# Mutating a minibinder against a Niabella deaminase-reductase domain protein

The target is a bacterial bifunctional deaminase-reductase C-terminal domain-containing protein from Niabella.

Target sequence: MSKIFVANWITVDGIFSGPSGETNWFTPDTELQKENLENLHNANTILFGRVTFKMMEAFWPTAQAMAYPEVQQYMNAAQKHTFSTTVNGSTWQHSHFHKQLNKETISSIKEKAENDIVILGSGMISRELHRMGLLDEYTLFLDPQLLGKGKRFFSDMPAGRLRLLESKSFPSGIVRLNYRVVK

Starting binder: MKISYAEIASFFGKNLTKARSNFKRKVKRRVKAGEITKEEAKEYMALFNLNFQFVMLEPPPDEDDD

The predicted pose of the binder on its target:
């Protein structure tokens, strides 16, 4: 059965964006970028919220995205599932739309997935799947800073344990942490 | 939306640092002109940064180089 995981940058003090969604705090790391590019196709199914889907749809299928051909190829080829009550169609290939985030829909997506399923750009979907017992793993890129204020990635989560699967440090001081959710 | 997803996307090109600077400048001009609020401006920057993250497969450079 395919695993569902979220991949996200987070600061040491648990912040993933500034109070209004600012993400300019990230530390650049070319070795991490290379690794992420090499591993891109490990998850050929993507789960989106409406806003993230609309932003991606506006860019990746266009000629402008040919400047980033490896990521464009991935984004166009991936099976893309968007959970929204207001968006129900797209001309972007392999786009699928669901009005409700529920166990039946997630099970159907997992049955059809060829490999793993990644949640990109939506903390709300990852938190809801976690609360439903349907999120399998976290991939966290721990940035070596304290922001002090901003939106917390793990806000309002049930108490629970995570089991470390792997960690890797990078020249920038970023640490990748791969955790299994203990159910 | 006062700045559309397509308009935000149109700023992306081969030079991502310049693209971000250009978009930040547009957003600052719209705030100064009273067309959007400072809070709306932060939200538009977050939308830009979301797509920027996927393009780079890493966080963008510090945008406050000024």
């Amino acid at each position: 059965m395919s695993k569902i995981f979220v991949a996200n940058w987070i600061t040491v003090d648990g912040i993933f964006s500034g109070p209004s969604g600012e993400t300019n705090w990230f530390t650049p790391d070319t070795e991490l970028q290379k690794e992420n590019l090499e591993n891109l196709h490990n998850a050929n199914t993507i789960l989106f919220g409406r806003v993230t889907f609309k932003m991606m749809e506006a860019f990746w299928p266009t000629a402008q995205a040919m400047a980033y051909p490896e990521v464009q190829q991935y984004m166009n080829a991936a099976q893309k599932h968007t959970f929204s009550t207001t968006v129900n169609g797209s001309t972007w290939q392999h786009s699928h739309f669901h009005k409700q985030l529920n166990k039946e829909t997630i099970s159907s997506i997992k049955e059809k997935a060829e490999n793993d399923i990644v949640i990109l750009g939506s903390g709300m979907i990852s938190r809801e799947l976690h609360r439903m017992g349907l999120l399998d793993e976290y991939t966290l890129f721990l940035d070596p800073q304290l922001l002090g204020k901003g939106k917390r990635f793990f806000s309002d989560m049930p108490a629970g344990r995570l089991r470390l699967l792997e960690s890797k440090s990078f020249p920038s001081g970023i640490v990748r942490l791969n955790y299994r959710v203990v159910k | 939306m006062k700045i559309s997803y397509a308009e935000i996307a149109s700023f992306f090109g081969k030079n991502l640092t310049k693209a971000r600077s250009n978009f930040k400048r547009k957003v600052k001009r719209r705030v100064k002109a009273g067309e959007i609020t400072k809070e709306e401006a932060k939200e538009y920057m977050a939308l830009f940064n979301l797509n920027f993250q996927f393009v780079m497969l890493e966080p963008p450079p510090d945008e406050d180089d000024d």

All structures and binding changes here are computed predictions, not measurements.

1. Is F12Y + N49Q + N51D + F54L in the binder likely to hurt the interaction? Result: Yes, predicted binding weakens, and the starting design remains the running best. The variant cannot be placed reliably. Binder N51 sits among target M55, M56 and F59 and hydrogen-bonds to W60, so a charge there may be costly, though no mutation is tested alone.

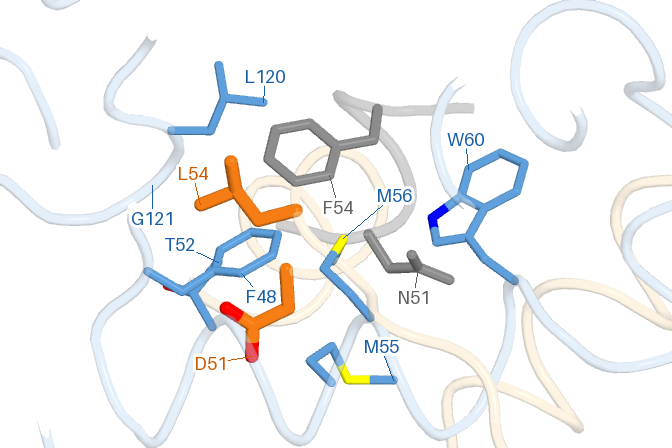
Binder F54→L and N51→D, overlaid on the earlier pose near target M55, M56, W60 and L120, with old side chains gray, new ones orange and target residues blue. Each close-up shows one of several predicted models, with close polar atoms joined by dashes; the text follows the consensus of the predictions, so the two can differ.

2. What is the effect of F54→I on binding? Result: Positive, as predicted, making this the running best. In the binder's third helix, F54 touches target M56, M75 and L120, while isoleucine trades M75 for W60. The smaller, branched side chain may fit this hydrophobic pocket better. Binder R20 also gains a hydrogen bond to the target's G21 backbone, and binder L16 leaves target Y68.

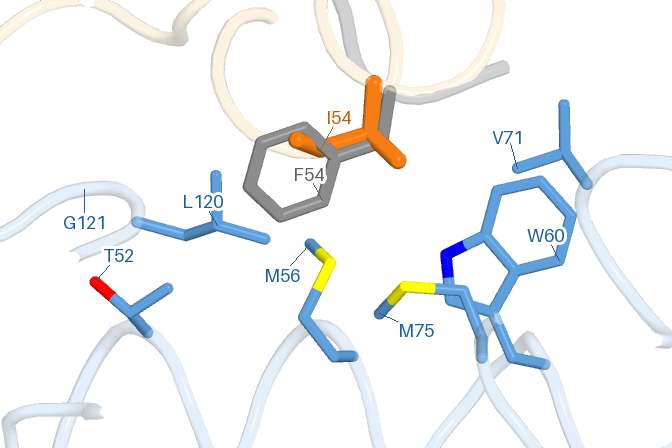
Binder F54→I among target M56, W60, M75 and L120.

3. Does L47→T + M56→I + L57→V undermine what the running best does well? Result: Yes, predicted binding falls sharply. In the running best, these third-helix residues meet target V51, P28 and N36, respectively; the variant has no dependable placement. All three replacements branch at the beta carbon, which may strain the helix when combined.

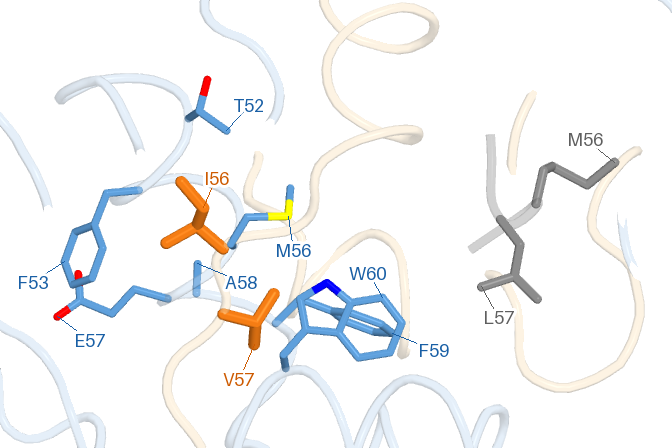
Binder L57→V and M56→I, overlaid on the earlier pose, with target M56, F59 and W60.

4. Would the I54→T variant bind better or worse than the running best? Result: Much worse, according to the model, which finds no clear binding arrangement. Threonine keeps the branching but is smaller and carries a hydroxyl. The pocket formed by target M56, W60 and L120 probably needs a fuller, nonpolar occupant.

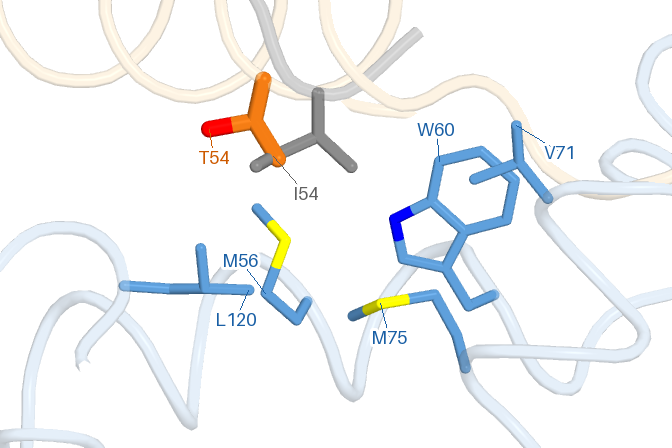
Binder I54→T, overlaid on the earlier pose near target M56, W60 and L120.

5. Which way does binding move with N49→Y + N51→L + P59→D? Result: Strongly upward in the prediction, and all three mutations carry forward. Binder Y49 lies against target loop residues G21, E22 and N24, and D59, in the binder's tail, meets target Y68; neither predecessor has a steady contact in the previous best. Binder L51 gives up asparagine's hydrogen bond to target W60 but nestles against M55, M56, F59 and W60, a plausible match of nonpolar surfaces. The pose also shifts, so credit is hard to divide.

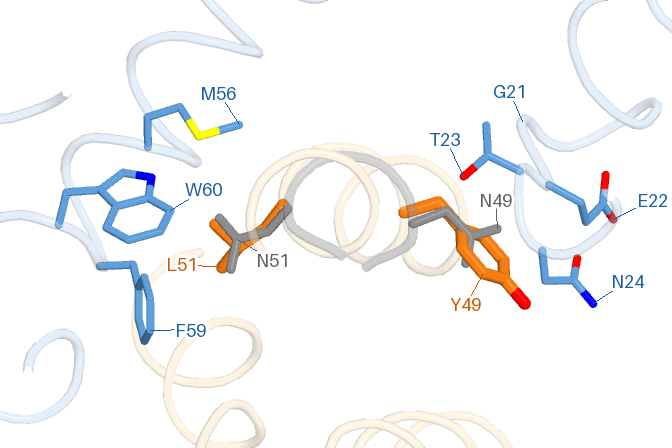
Binder N51→L and N49→Y with target G21, E22, N24, M56, F59 and W60.

6. Would I54→F be a step backward? Result: Yes, a large one in predicted binding. Restoring the original ring where isoleucine meets target M56 and W60 leaves the docking uncertain. Phenylalanine is accommodated in the starting design, so the shifted pose may leave it less room.

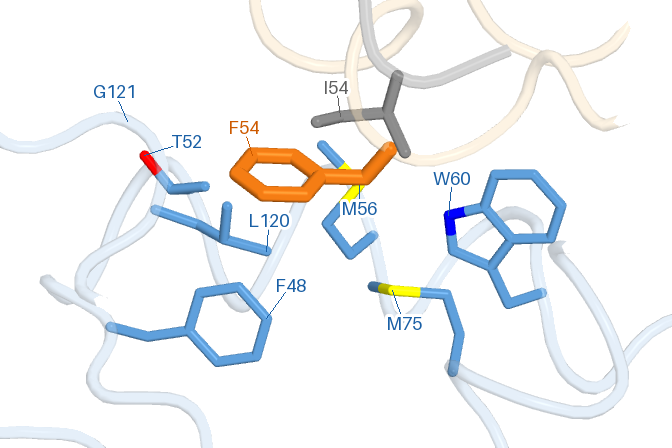
Binder I54→F, overlaid on the earlier pose near target M56, W60, M75 and L120.

7. Is E63→L likely to hurt the interaction? Result: Yes, the model expects weaker binding. In the binder's tail, glutamate only grazes target P28, whereas leucine rests against it. That looks like a suitable nonpolar pairing, so the contacts do not explain the loss.

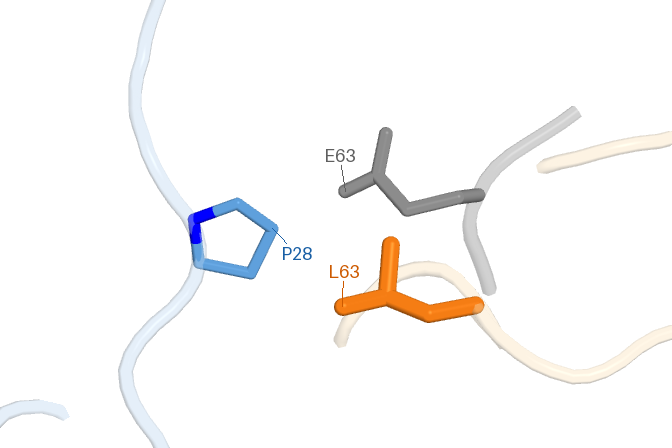
Binder E63→L beside target P28.

8. What is the effect of L47→E + Y49→D + L51→F + I54→M? Result: Negative, and strongly so in the prediction. No trustworthy complex emerges. The mutations put a charge near target V51 and M55, add another beside target E22, and reshape both hydrophobic residues touching target W60. Any of these could contribute.

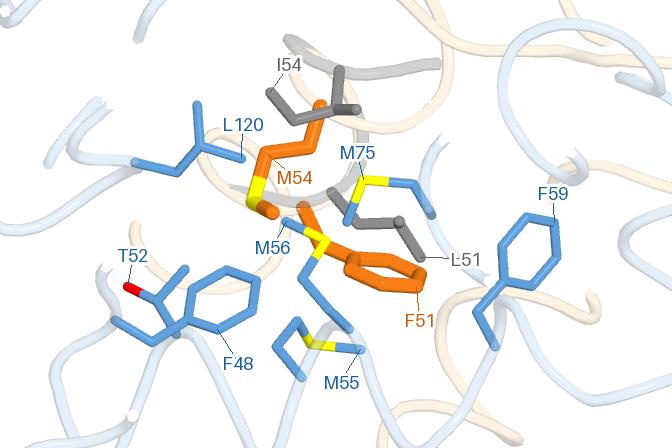
Binder I54→M and L51→F, overlaid on the earlier pose near target M55, M56, F59 and L120.

9. Does V55→T + L57→Y + P60→K undermine the running best? Result: Yes, modelled binding drops steeply, and the binder's position becomes unclear. Binder V55 normally lies against target W60 and Y68, where a hydroxyl may be unwelcome. Tyrosine adds bulk at binder 57, near target N36 and V71, and lysine replaces the proline touching target Q33. Their separate effects are unknown.

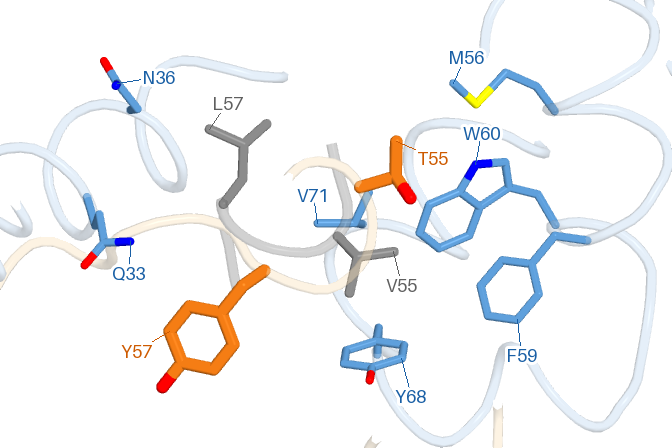
Binder L57→Y and V55→T, overlaid on the earlier pose near target N36, W60, Y68 and V71.

10. Would Y5→K + F12→L + M56→Q bind better or worse? Result: Far worse, the model predicts, with no settled placement. Binder Y5 in the first helix covers target K54 and M55, F12 in the following loop meets target F59, and binder M56 meets target F26. Losing two rings and a methionine probably strips away useful hydrophobic contact, and the new lysine may repel target K54.

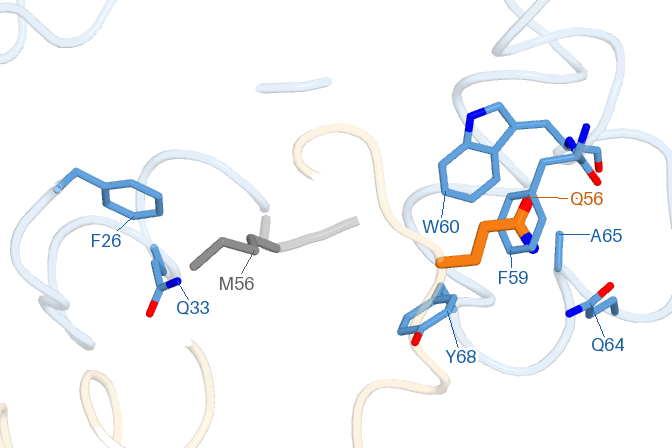
Binder M56→Q, overlaid on the earlier pose, with target F26, Q33 and Y68.

11. In which direction does L51→N move binding? Result: Sharply downward in the prediction. Asparagine returns to the patch of target M55, M56, F59 and W60, and the variant no longer docks convincingly. This reversal isolates leucine's value in the current design, suggesting that nonpolar contact here outweighs the hydrogen bond asparagine makes in earlier designs.

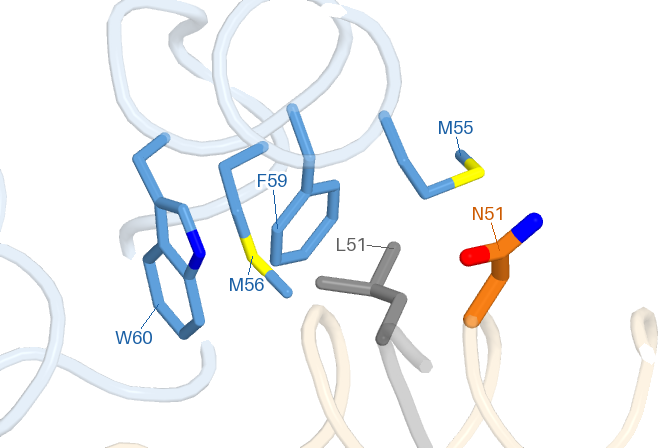
Binder L51→N, overlaid on the earlier pose near target M55, M56, F59 and W60.

12. Would F11→Y + Q53→R + D62→K + E63→L be a step backward? Result: No, it is a predicted step forward and becomes the running best. Binder Q53 only brushes target T23, but the longer arginine hydrogen-bonds to N8 on a target strand. Binder Y11 still just skims target Q64, K62 has no steady partner, and L63 rests on target P28. Elsewhere, binder I54 regains target L120 and D59 hydrogen-bonds to target Y68. Arginine is a plausible but unproven contributor, and E63→L carries forward despite faring worse alone.

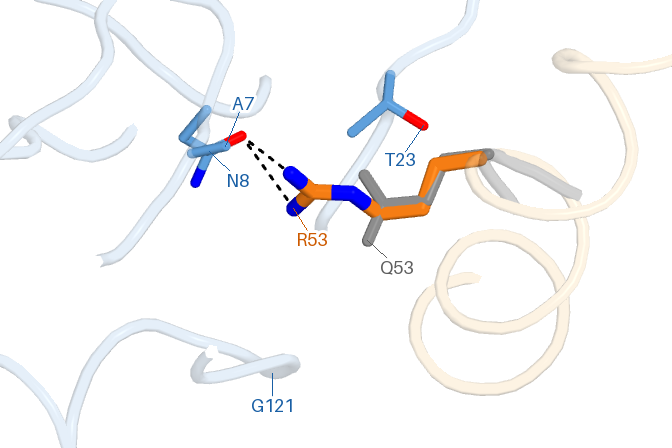
Binder Q53→R with target N8 and T23.

13. Is Y49→D + L51→M + R53→E + E58→F likely to hurt the interaction? Result: Yes, binding is expected to weaken. Binder D49 exchanges target G21 for T23, M51 exchanges target W60 for M56, and E53 touches target T23 and F26 but lacks the bond to N8. Binder F58 lies against target N36, L37, L40 and V71, giving up glutamate's hydrogen bonds to the backbone of E70 and V71. The new contacts apparently fail to repay the lost ones.

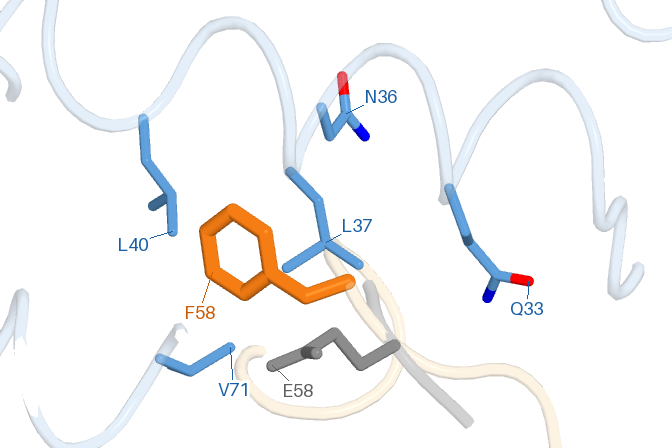
Binder E58→F near target N36, L37, L40 and V71, with the old binder overlaid on the new pose.

14. What is the effect of S10→L + K42→A + L51→M? Result: Negative, by a wide predicted margin. Binder M51 keeps leucine's partners and adds target M56, and A42 still touches target S20. However, binder positions 9, 10 and 12 lose their backbone hydrogen bonds to target Q64, and the backbone bond to target Y68 moves from binder G13 to F12. Leucine at the end of the first helix may disturb this network, though it is not tested alone.

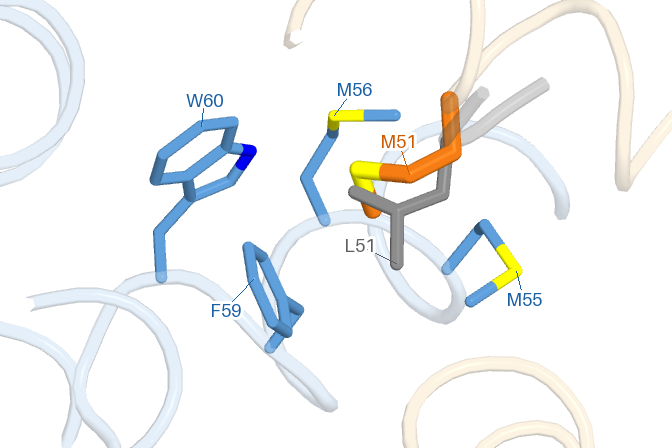
Binder L51→M among target M55, M56, F59 and W60.

15. Does G13→T + L47→F + D59→L + D64→L undermine the running best? Result: Yes, predicted binding deteriorates greatly, and the complex is poorly defined. Leucines cannot reproduce the side-chain hydrogen bonding available to binder D59 and D64, which bond to target Y68 and N24, respectively. Threonine may also distort the loop where binder G13 bonds to Y68, while phenylalanine adds bulk near target V51 and M55.

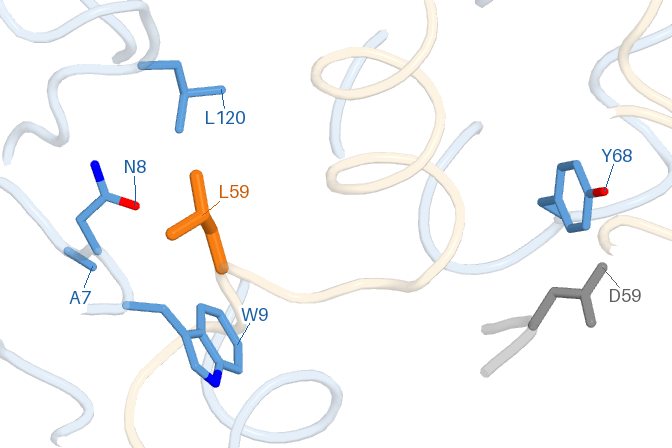
Binder D59→L, overlaid on the earlier pose, with target N8, W9 and Y68.

16. Would E58→K bind better or worse than the running best? Result: Worse, in the prediction. At the end of the binder's third helix, lysine turns a like-charge encounter with target E70 into a salt bridge. But it loses contact with target L37 and V71 and the hydrogen bonds to the E70 and V71 backbone, while binder D59 loses its bond to target Y68. Glutamate probably caps the start of a target helix, a role lysine cannot fill.

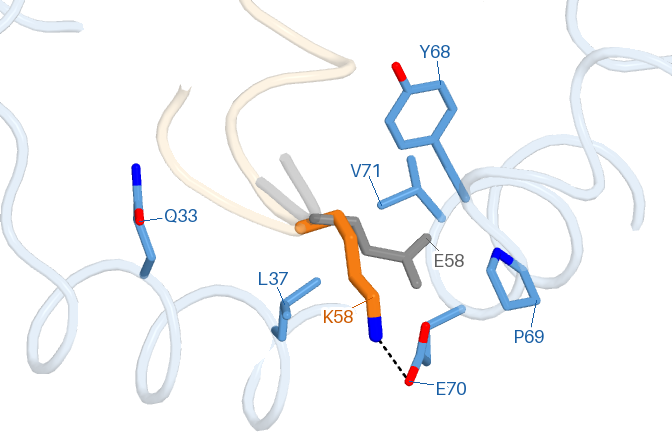
Binder E58→K near target L37, Y68, E70 and V71.

17. Which way does binding move with L51→F? Result: Steeply downward, by the model's estimate. Leucine fits against target M55, F59 and W60, whereas the phenylalanine variant cannot be positioned with confidence. The ring is probably too bulky or rigid, so hydrophobicity alone seems insufficient here.

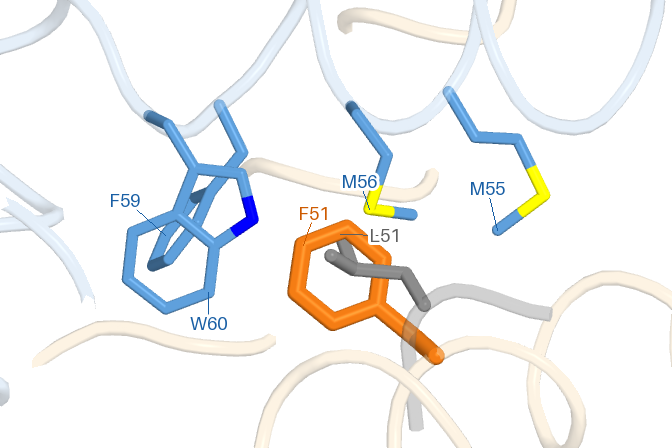
Binder L51→F beside target M55, M56, F59 and W60.

The overall best design comes from trial 12 and is predicted to bind far better than the start, with a confidently modelled interface. It carries F11→Y + N49→Y + N51→L + Q53→R + F54→I + P59→D + D62→K + E63→L.

Final binder: MKISYAEIASYFGKNLTKARSNFKRKVKRRVKAGEITKEEAKEYMALFYLLFRIVMLEDPPKLDDD

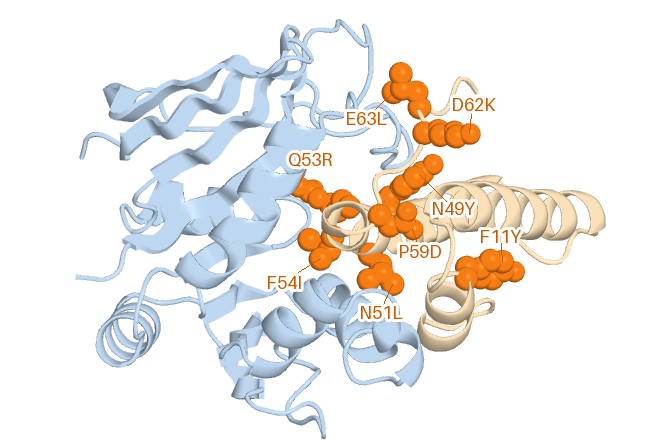
The final complex, with the target pale blue, the binder pale orange and side chains that differ from the start as orange spheres.

What does this target want from a binder? The predictions favor medium-sized nonpolar side chains against target M55, M56, F59, W60 and L120: leucine at binder 51 and isoleucine at 54. Phenylalanine or a small polar residue is worth avoiding at both. They also favor glutamate at binder 58, bonding to the target's E70 and V71 backbone, over a lysine that pairs with E70's charge.

Other preferences rest on grouped mutations and are less certain. The favored designs keep binder Y5 and F12 against target M55 and F59, V55 against target W60 and Y68, and the backbone of binder 9, 10, 12 and 13 bonded to target Q64 and Y68. Around this core, the predictions favor binder Y49 on the target's G21–E22 loop, and hydrogen bonds from binder R53, D59 and D64 to target N8, Y68 and N24, respectively. Trading these polar links for extra hydrophobic contact is not favored.